# Mutating a minibinder against a CheW-like protein

The starting design is a 93-residue minibinder that rests its third and fourth helices, and the loop between them, against a CheW-like domain-containing protein from Pseudomonadota.

Target: MADPNQYLRLQLGETSYLLPSASGFTIEQREHLITNKSPDGNVAAWQSLRSQRLPAYCLDGMLRVMRHDDWHRAVFLEASPHAVGLVVNEVQLVPRSETVVSPFTPLGLAPTRRGHLFSGAWVTGNRIVLVFDPKAFVAYLQSLGDA

Starting design: MTKKEKIKKYVEEAKELFKKIAKNPKTKKILEEYKDLIMEQLFKAAYLAAGLTKPVPVDEDDEDSEFDLTEEEKERVLKTMIQLLEIIVKKHQ

Predicted starting complex, target first:
């Protein structure tokens, strides 16, 4: 269940990101996914639901498609017409009270049809953790296609 | 030039511009206290936030040109780094 007072902390490669959890998500363990064995295409795995397969992608710390096998689960983000997934090694729920996110609006052309990928930043210690705009991140994943 | 050397030059340029245009007299002191802040994280965060990442893997020929920014891309990344530096300065006091 989505909780507007929480973030998902996603580790992609060596980079952490925050994703607001209010938009809804589910977590599926790797053993319940169909791993893509083809070396071609962008999809790392699928979740089989009734008569369709939901794609999940593997991204590196710069959000580029990087298919590797060091992941243990997928986060499927609620989206229209179908959920889209992201394979991860770790995912954590973080209360908003533990993060002080500074909103900011990136300049320039938006890279997705839903706008800029990020809407905020959390500076913690000597790290900068970017906060996704959920709709734009879903659009980014949707742009990767079904194969 | 290596990717790390390119990053360091962009970050240095952004810091110098930020010091020049920042109106807070504490900016130089705050940036000096955090000179050990990881410079690659600042640049990569700004590069990502500016939307310059291509989601499909870069060809091997493109790896040598990674972070070779056009003038428009450089302006976007520098302005975004300044936005992030403003956040860092504000959060630090």
């Amino acid at each position: 269940m989505a909780d507007p007072n929480q973030y998902l902390r996603l580790q992609l490669g060596e980079t952490s990101y925050l994703l607001p959890s209010a938009s809804g998500f589910t977590i599926e363990q790797r053993e319940h996914l169909i791993t893509n064995k083809s070396p071609d295409g962008n999809v790392a795995a699928w979740q089989s639901l009734r008569s369709q397969r939901l794609p999940a992608y593997c991204l590196d710390g710069m959000l580029r498609v990087m298919r590797h096998d060091d992941w243990h689960r997928a986060v499927f983000l609620e989206a229209s017409p179908h959920a889209v997934g992201l394979v991860v090694n770790e995912v954590q729920l973080v209360p908003r009270s533990e993060t002080v996110v500074s909103p900011f609006t990136p300049l320039g052309l938006a890279p997705t049809r839903r706008g800029h990928l990020f809407s905020g930043a959390w500076v913690t210690g000597n790290r900068i953790v970017l906060v996704f705009d959920p709709k734009a991140f879903v659009a980014y994943l949707q742009s990767l296609g079904d194969a | 030039m290596t990717k790390k050397e390119k990053i360091k030059k962009y970050v240095e340029e952004a810091k110098e511009l930020f010091k020049k245009i920042a109106k807070n007299p504490k900016t130089k002191k705050i940036l000096e206290e955090y000179k050990d802040l990881i410079m690659e994280q600042l640049f990569k965060a700004a590069y990502l936030a500016a939307g310059l990442t291509k989601p499909v893997p870069v060809d091997e020929d493109d790896e040598d040109s990674e972070f070779d920014l056009t003038e428009e891309e450089k302006e976007r990344v520098l302005k975004t780094m300044i936005q992030l530096l403003e956040i860092i300065v504000k959060k630090h006091q």

On helix 3, the binder's Leu48 sits among the target's Tyr17, Met62, Leu63, Phe118 and Leu130. The connecting loop follows target residues Met62 to Val65, while helix 4 covers the target's Phe104 and Val123. Every structure and binding effect described here is computed, not measured.

## 1. Gln83Val

Q: Say we engineer Gln83Val into the binder. Gain, loss, or no real change in predicted binding?

A: No real change. A hydrogen bond to the target's Thr105 backbone gives way to nonpolar contact with its Phe104, possibly an even trade. The starting design remains the current lead.

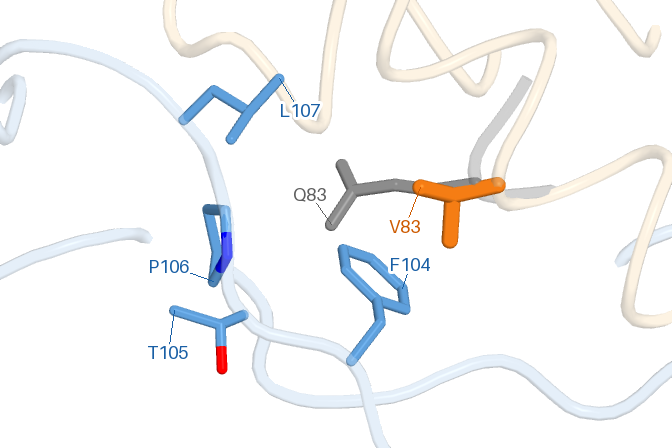
Gln83Val beside target Phe104 and Thr105, with the old side chain gray, the new one orange and target residues blue. These views use one predicted model apiece and draw its polar contacts as dashes; the discussion ignores those that don't recur across predictions.

## 2. Ala45Gly

Q: Is Ala45Gly positive, negative, or null for predicted affinity?

A: Null, most likely. Removing the methyl group loosens contact with target Leu130, and binder Thr53 loses its hydrogen bond to target Met62. Neither interaction seems essential.

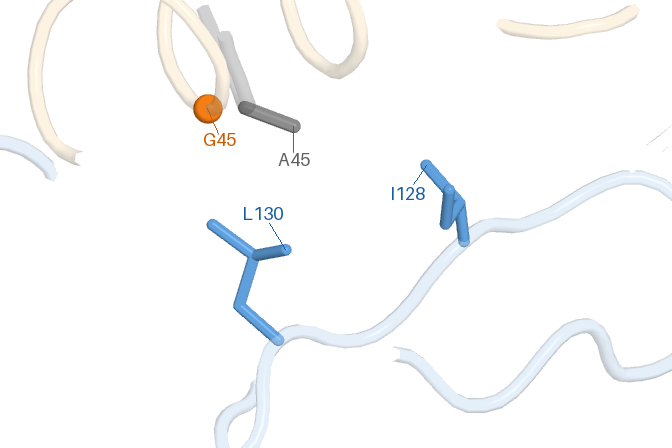
Ala45Gly near target Ile128 and Leu130.

## 3. Leu42Phe

Q: What does Leu42Phe do to the binder's predicted affinity?

A: Lowers it. Both side chains meet target Ile128, but binder Leu37 loses contact with target Asn126. The larger ring may disturb the local fit.

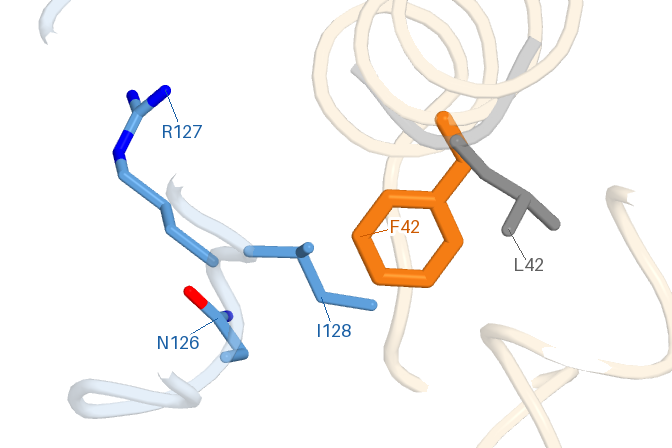
Leu42Phe with target Asn126, Arg127 and Ile128.

## 4. Arg76Phe

Q: Say we introduce Arg76Phe. Gain, loss, or no real change in modelled binding?

A: Loss. Arginine only skims the target, whereas phenylalanine lies against its Pro106, Leu109, Ala110 and Pro111. However, binder Pro55 loses its backbone hydrogen bond with target Val65 and its contact with target Tyr140, which may outweigh the new packing.

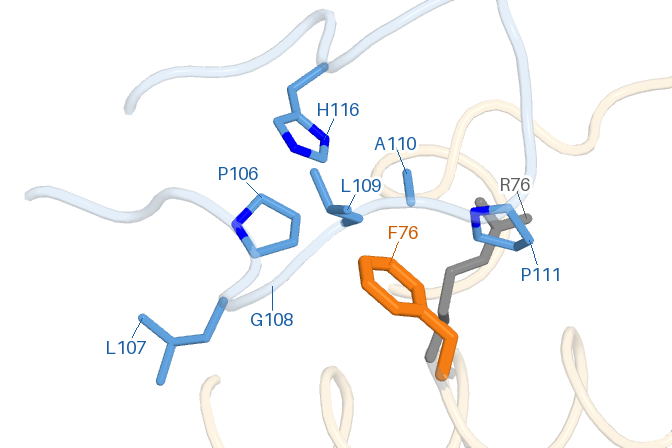
Arg76Phe along the target loop from Pro106 to Pro111.

## 5. Ile87Val

Q: Would you rate Ile87Val positive, negative, or null for computed affinity?

A: Strongly negative, most likely. Isoleucine on helix 4 rests against target Ser102 and Phe104. Valine, one carbon smaller, hardly reaches the surface, suggesting that length matters here.

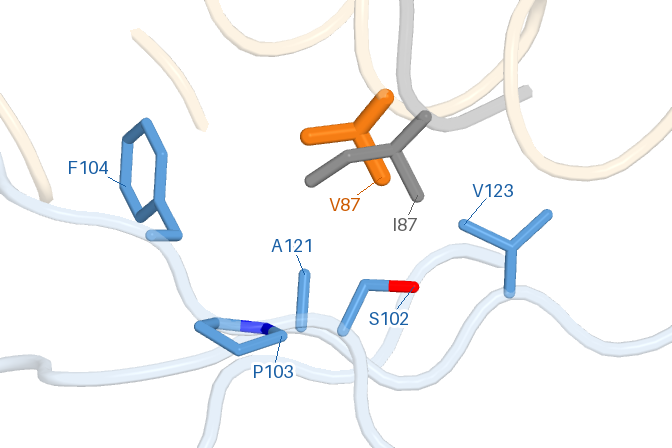
Ile87Val near target Ser102, Phe104 and Val123.

## 6. Ala49Trp/Lys91Leu

Q: What does Ala49Trp/Lys91Leu do to predicted affinity?

A: Lowers it sharply. Tryptophan reaches beyond the target's Phe104 to its Pro106, Phe118 and Leu130, while binder Leu84 loses Phe104. Position 91 trades a hydrogen bond to target Ser102 for contact with target Val123. Crowding or the missing bond could be responsible; this candidate cannot separate them.

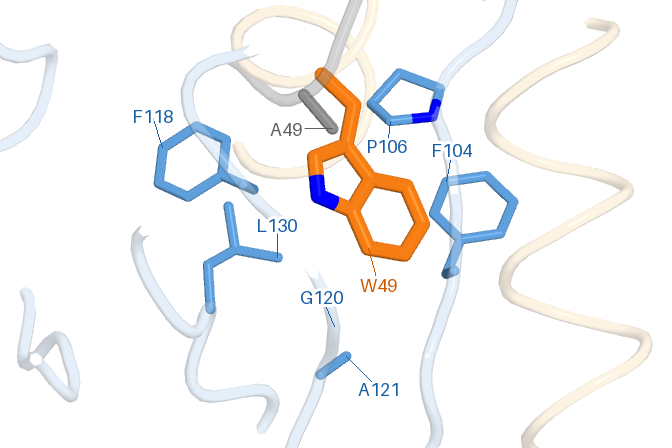
Ala49Trp among target Phe104, Pro106, Phe118 and Leu130.

## 7. Val56Glu/Leu84Phe

Q: Say we build Val56Glu/Leu84Phe. Gain, loss, or no real change in predicted binding?

A: Gain, and this candidate becomes the current lead. Where leucine met only target Phe104, phenylalanine also reaches the target's Ala121, Ile128 and Leu130. Binder Glu56 just grazes the oppositely charged target Arg64. Fuller hydrophobic packing and charge attraction are both plausible, but neither mutation is tested alone.

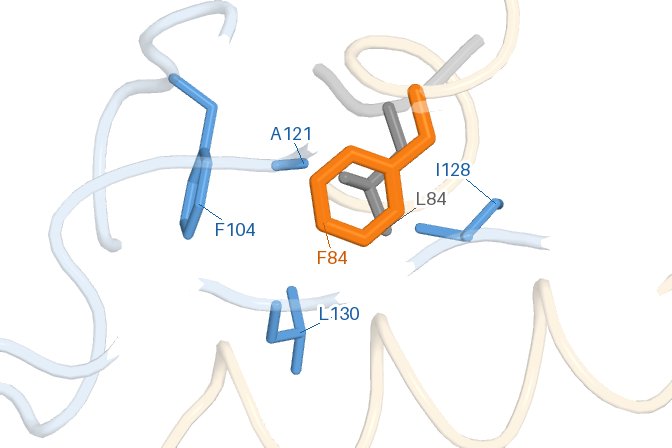
Leu84Phe with target Phe104, Ala121, Ile128 and Leu130.

## 8. Lys91Glu

Q: Is Lys91Glu positive, negative, or null for expected affinity?

A: Strongly negative, most likely. In the current lead, this lysine hydrogen-bonds to the target's Val123 backbone. Glutamate cannot donate that bond and makes only glancing contact, which probably explains the drop.

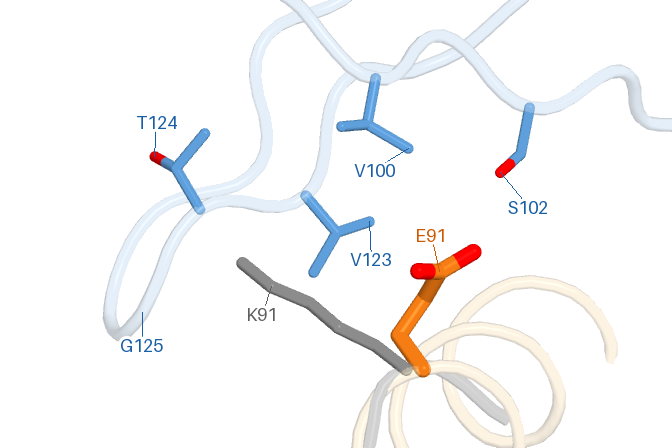
Lys91Glu near target Val100, Ser102 and Val123.

## 9. Ala45Leu/Leu48His

Q: What does Ala45Leu/Leu48His do to modelled affinity?

A: Lowers it greatly. Position 48 loses target Tyr17 and Leu130, and position 45 keeps target Leu130 but loses Ile128. Binder Thr53 and Phe67 also release target Met62. Polar histidine probably suits this hydrophobic pocket poorly, though the bulk of leucine may contribute.

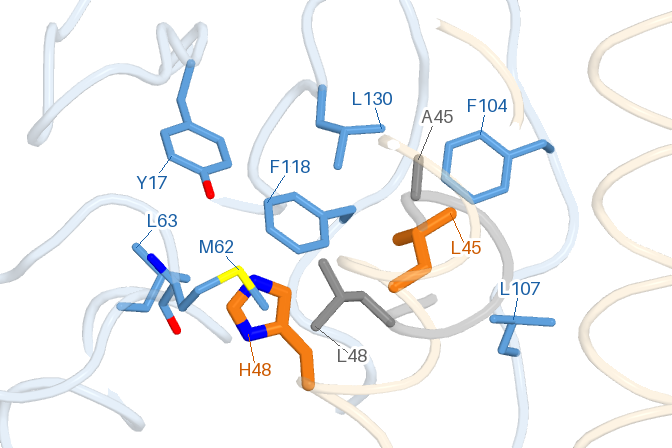
Ala45Leu/Leu48His near target Tyr17, Met62, Phe118 and Leu130, with the old binder overlaid on the new pose.

## 10. Tyr34Glu/Thr80Val

Q: Say we make Tyr34Glu/Thr80Val. Gain, loss, or no real change in computed binding?

A: Loss. Both positions had only marginal contact; now glutamate hydrogen-bonds to target Asn126 and valine leans on target Leu107. These additions do not explain the result, although binder Phe67 does part from target Met62.

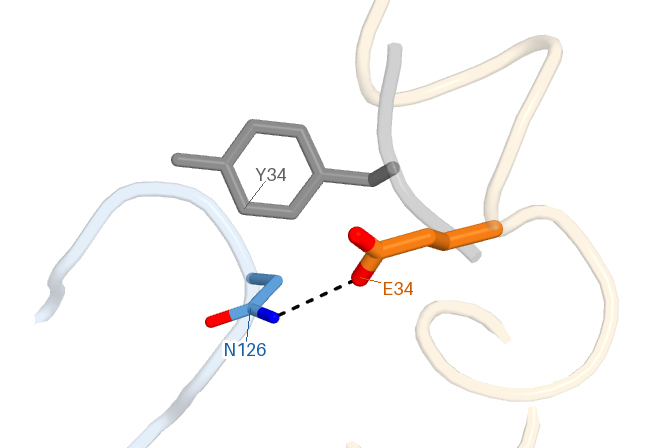
Tyr34Glu beside target Asn126, with the old binder overlaid on the new pose.

## 11. Gln41Asn/Thr53Phe

Q: Would you rate Gln41Asn/Thr53Phe positive, negative, or null for predicted affinity?

A: Null, most likely. Asparagine firms up a loose contact, meeting target Arg127 and bonding to the target's Ile128 backbone. Phenylalanine exchanges threonine's bond to target Met62 for contact with target Pro111, Leu117 and Tyr140. Binder Leu48 loses part of its pocket, so the effects may cancel.

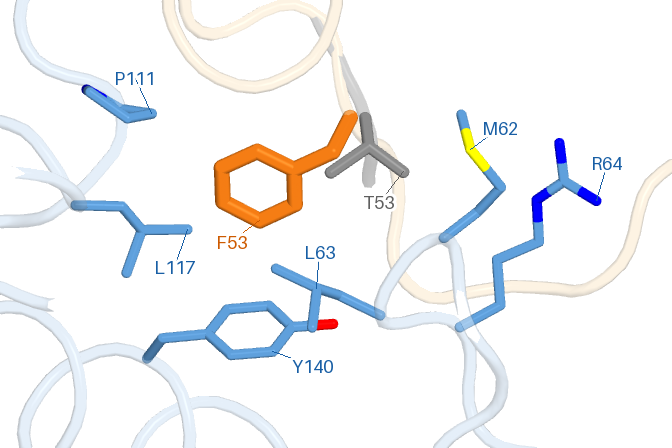
Thr53Phe with target Met62, Pro111, Leu117 and Tyr140.

## 12. Leu42Arg

Q: What does Leu42Arg do to expected affinity?

A: Lowers it sharply. Arginine still contacts target Ile128, but brings a charge beside that nonpolar residue and near target Arg127. That mismatch may matter, as may the lost backbone bond between binder Pro55 and target Val65.

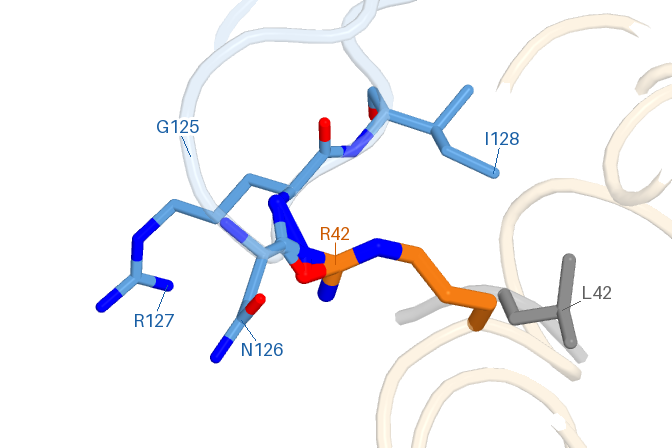
Leu42Arg near target Asn126, Arg127 and Ile128.

## 13. Phe67Lys/Arg76Met

Q: Say we engineer in Phe67Lys/Arg76Met. Gain, loss, or no real change in predicted binding?

A: A large loss. Methionine preserves arginine's contacts with target Leu107 and Gly108, whereas lysine abandons the ring's contact with target Met62 and finds no lasting partner. Position 67 is the likelier cause, though it is not isolated.

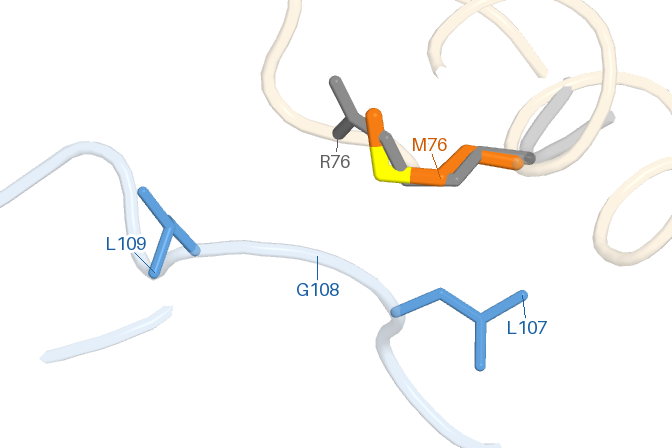
Arg76Met beside target Leu107, Gly108 and Leu109.

## 14. Pro57Arg

Q: Is Pro57Arg positive, negative, or null for modelled affinity?

A: Null, most likely. Either residue rests on target Val65. This loop position appears to tolerate arginine even with the like charge of target Arg67 nearby.

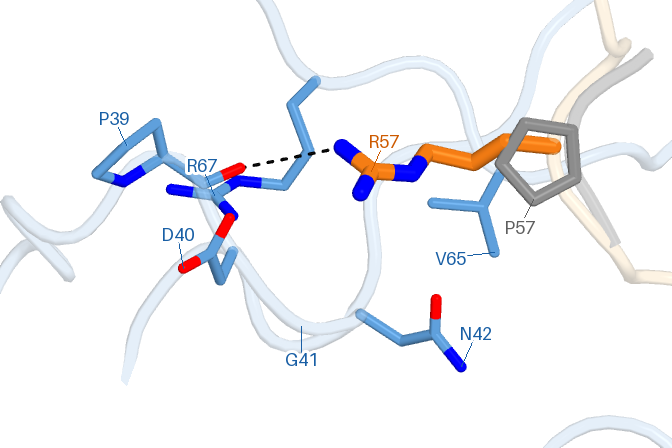
Pro57Arg near target Val65 and Arg67.

## 15. Met39Ala/Phe84Leu

Q: What does Met39Ala/Phe84Leu do to predicted affinity?

A: Nothing meaningful; the prediction holds steady, and the current lead keeps Phe84. Position 39 has no persistent target contact either way. Leucine gives up target Ala121, Ile128 and Leu130, but binder Ile87 regains target Phe104 and binder Gln41 bonds to the Ile128 backbone, perhaps compensating. This cautions against crediting the ring alone for candidate 7.

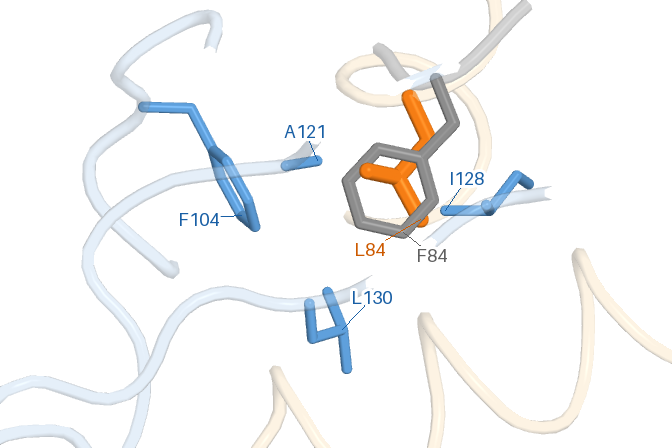
Phe84Leu with target Phe104, Ala121, Ile128 and Leu130.

## 16. Gly51Val

Q: Say we introduce Gly51Val. Gain, loss, or no real change in computed binding?

A: Loss. Glycine brushes target Pro111, while valine makes no stable contact. Binder Thr53 and Pro55 lose their hydrogen bonds to target Met62 and Val65, suggesting that the loop needs a shape glycine adopts more easily.

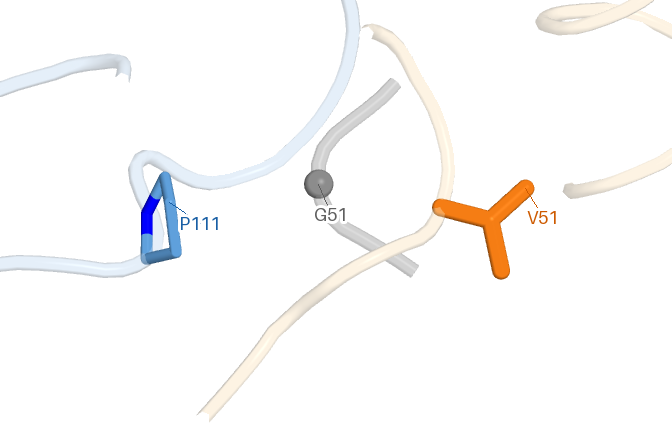
Gly51Val near target Pro111.

## 17. Ile38Ser

Q: Would you rate Ile38Ser positive, negative, or null for predicted affinity?

A: Positive, most likely, and this candidate becomes the current lead. Serine largely gives up isoleucine's contact with target Asn126, and binder Leu42 leaves target Ile128. The contacts do not explain the gain, though a small polar residue may suit this polar edge.

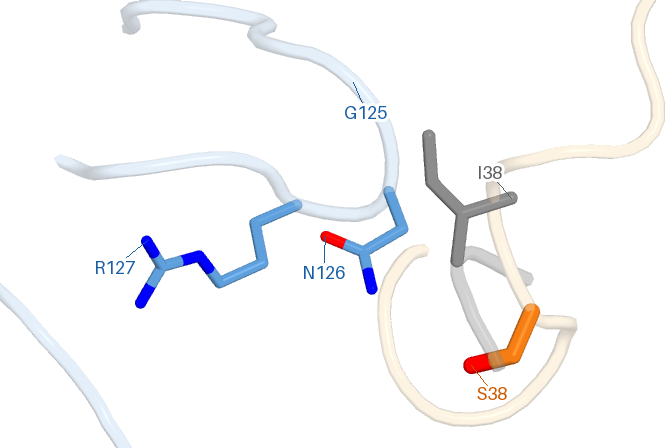
Ile38Ser beside target Gly125, Asn126 and Arg127.

## 18. His92Tyr

Q: What does His92Tyr do to modelled affinity?

A: Nothing meaningful, so the current lead stands. At the end of helix 4, histidine has no regular target partner, and tyrosine only skims target Gly125.

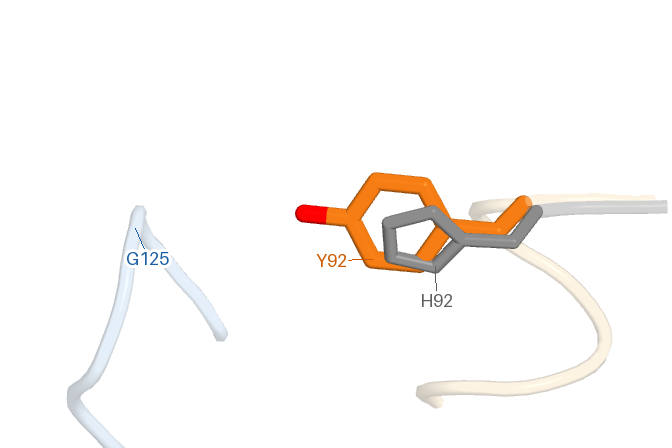
His92Tyr near target Gly125.

## What this target wants

The best design carries Ile38Ser/Val56Glu/Leu84Phe. It is predicted to bind better than the start, with a confidently modelled interface.

Final design: MTKKEKIKKYVEEAKELFKKIAKNPKTKKILEEYKDLSMEQLFKAAYLAAGLTKPEPVDEDDEDSEFDLTEEEKERVLKTMIQFLEIIVKKHQ

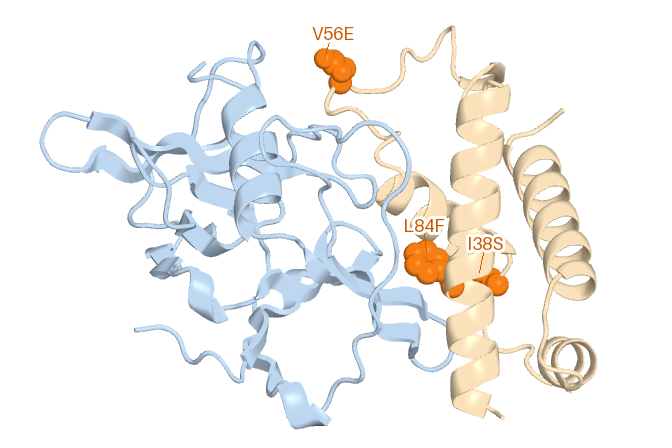
The final complex, with the target pale blue, the binder pale orange and side chains that differ from the start as orange spheres.

The predictions favor hydrophobic cover over two target patches. Binder Leu48 fills the pocket around target Met62 and Phe118, with binder Phe67 also covering Met62. Around target Phe104 and Val123, the binder does well with phenylalanine or leucine at 84, the full length of isoleucine at 87 and, tentatively, a small residue at 49.

They also favor hydrogen bonds to the target's backbone, notably from binder Lys91 and between binder Pro55 and target Val65, with Gly51 probably shaping the binder's loop. Serine is preferred to isoleucine at binder position 38, while positions 57, 83 and 92 tolerate the replacements tried.

The predictions argue against phenylalanine or arginine at binder position 42, valine at 51 or 87, phenylalanine at 76 and glutamate at 91. Paired mutations also cast doubt on polar residues at 48 and 67. Added contacts alone are a poor guide: every candidate that loses the Pro55 backbone bond, or Phe67's contact with target Met62, is predicted to bind worse, whatever it gains elsewhere.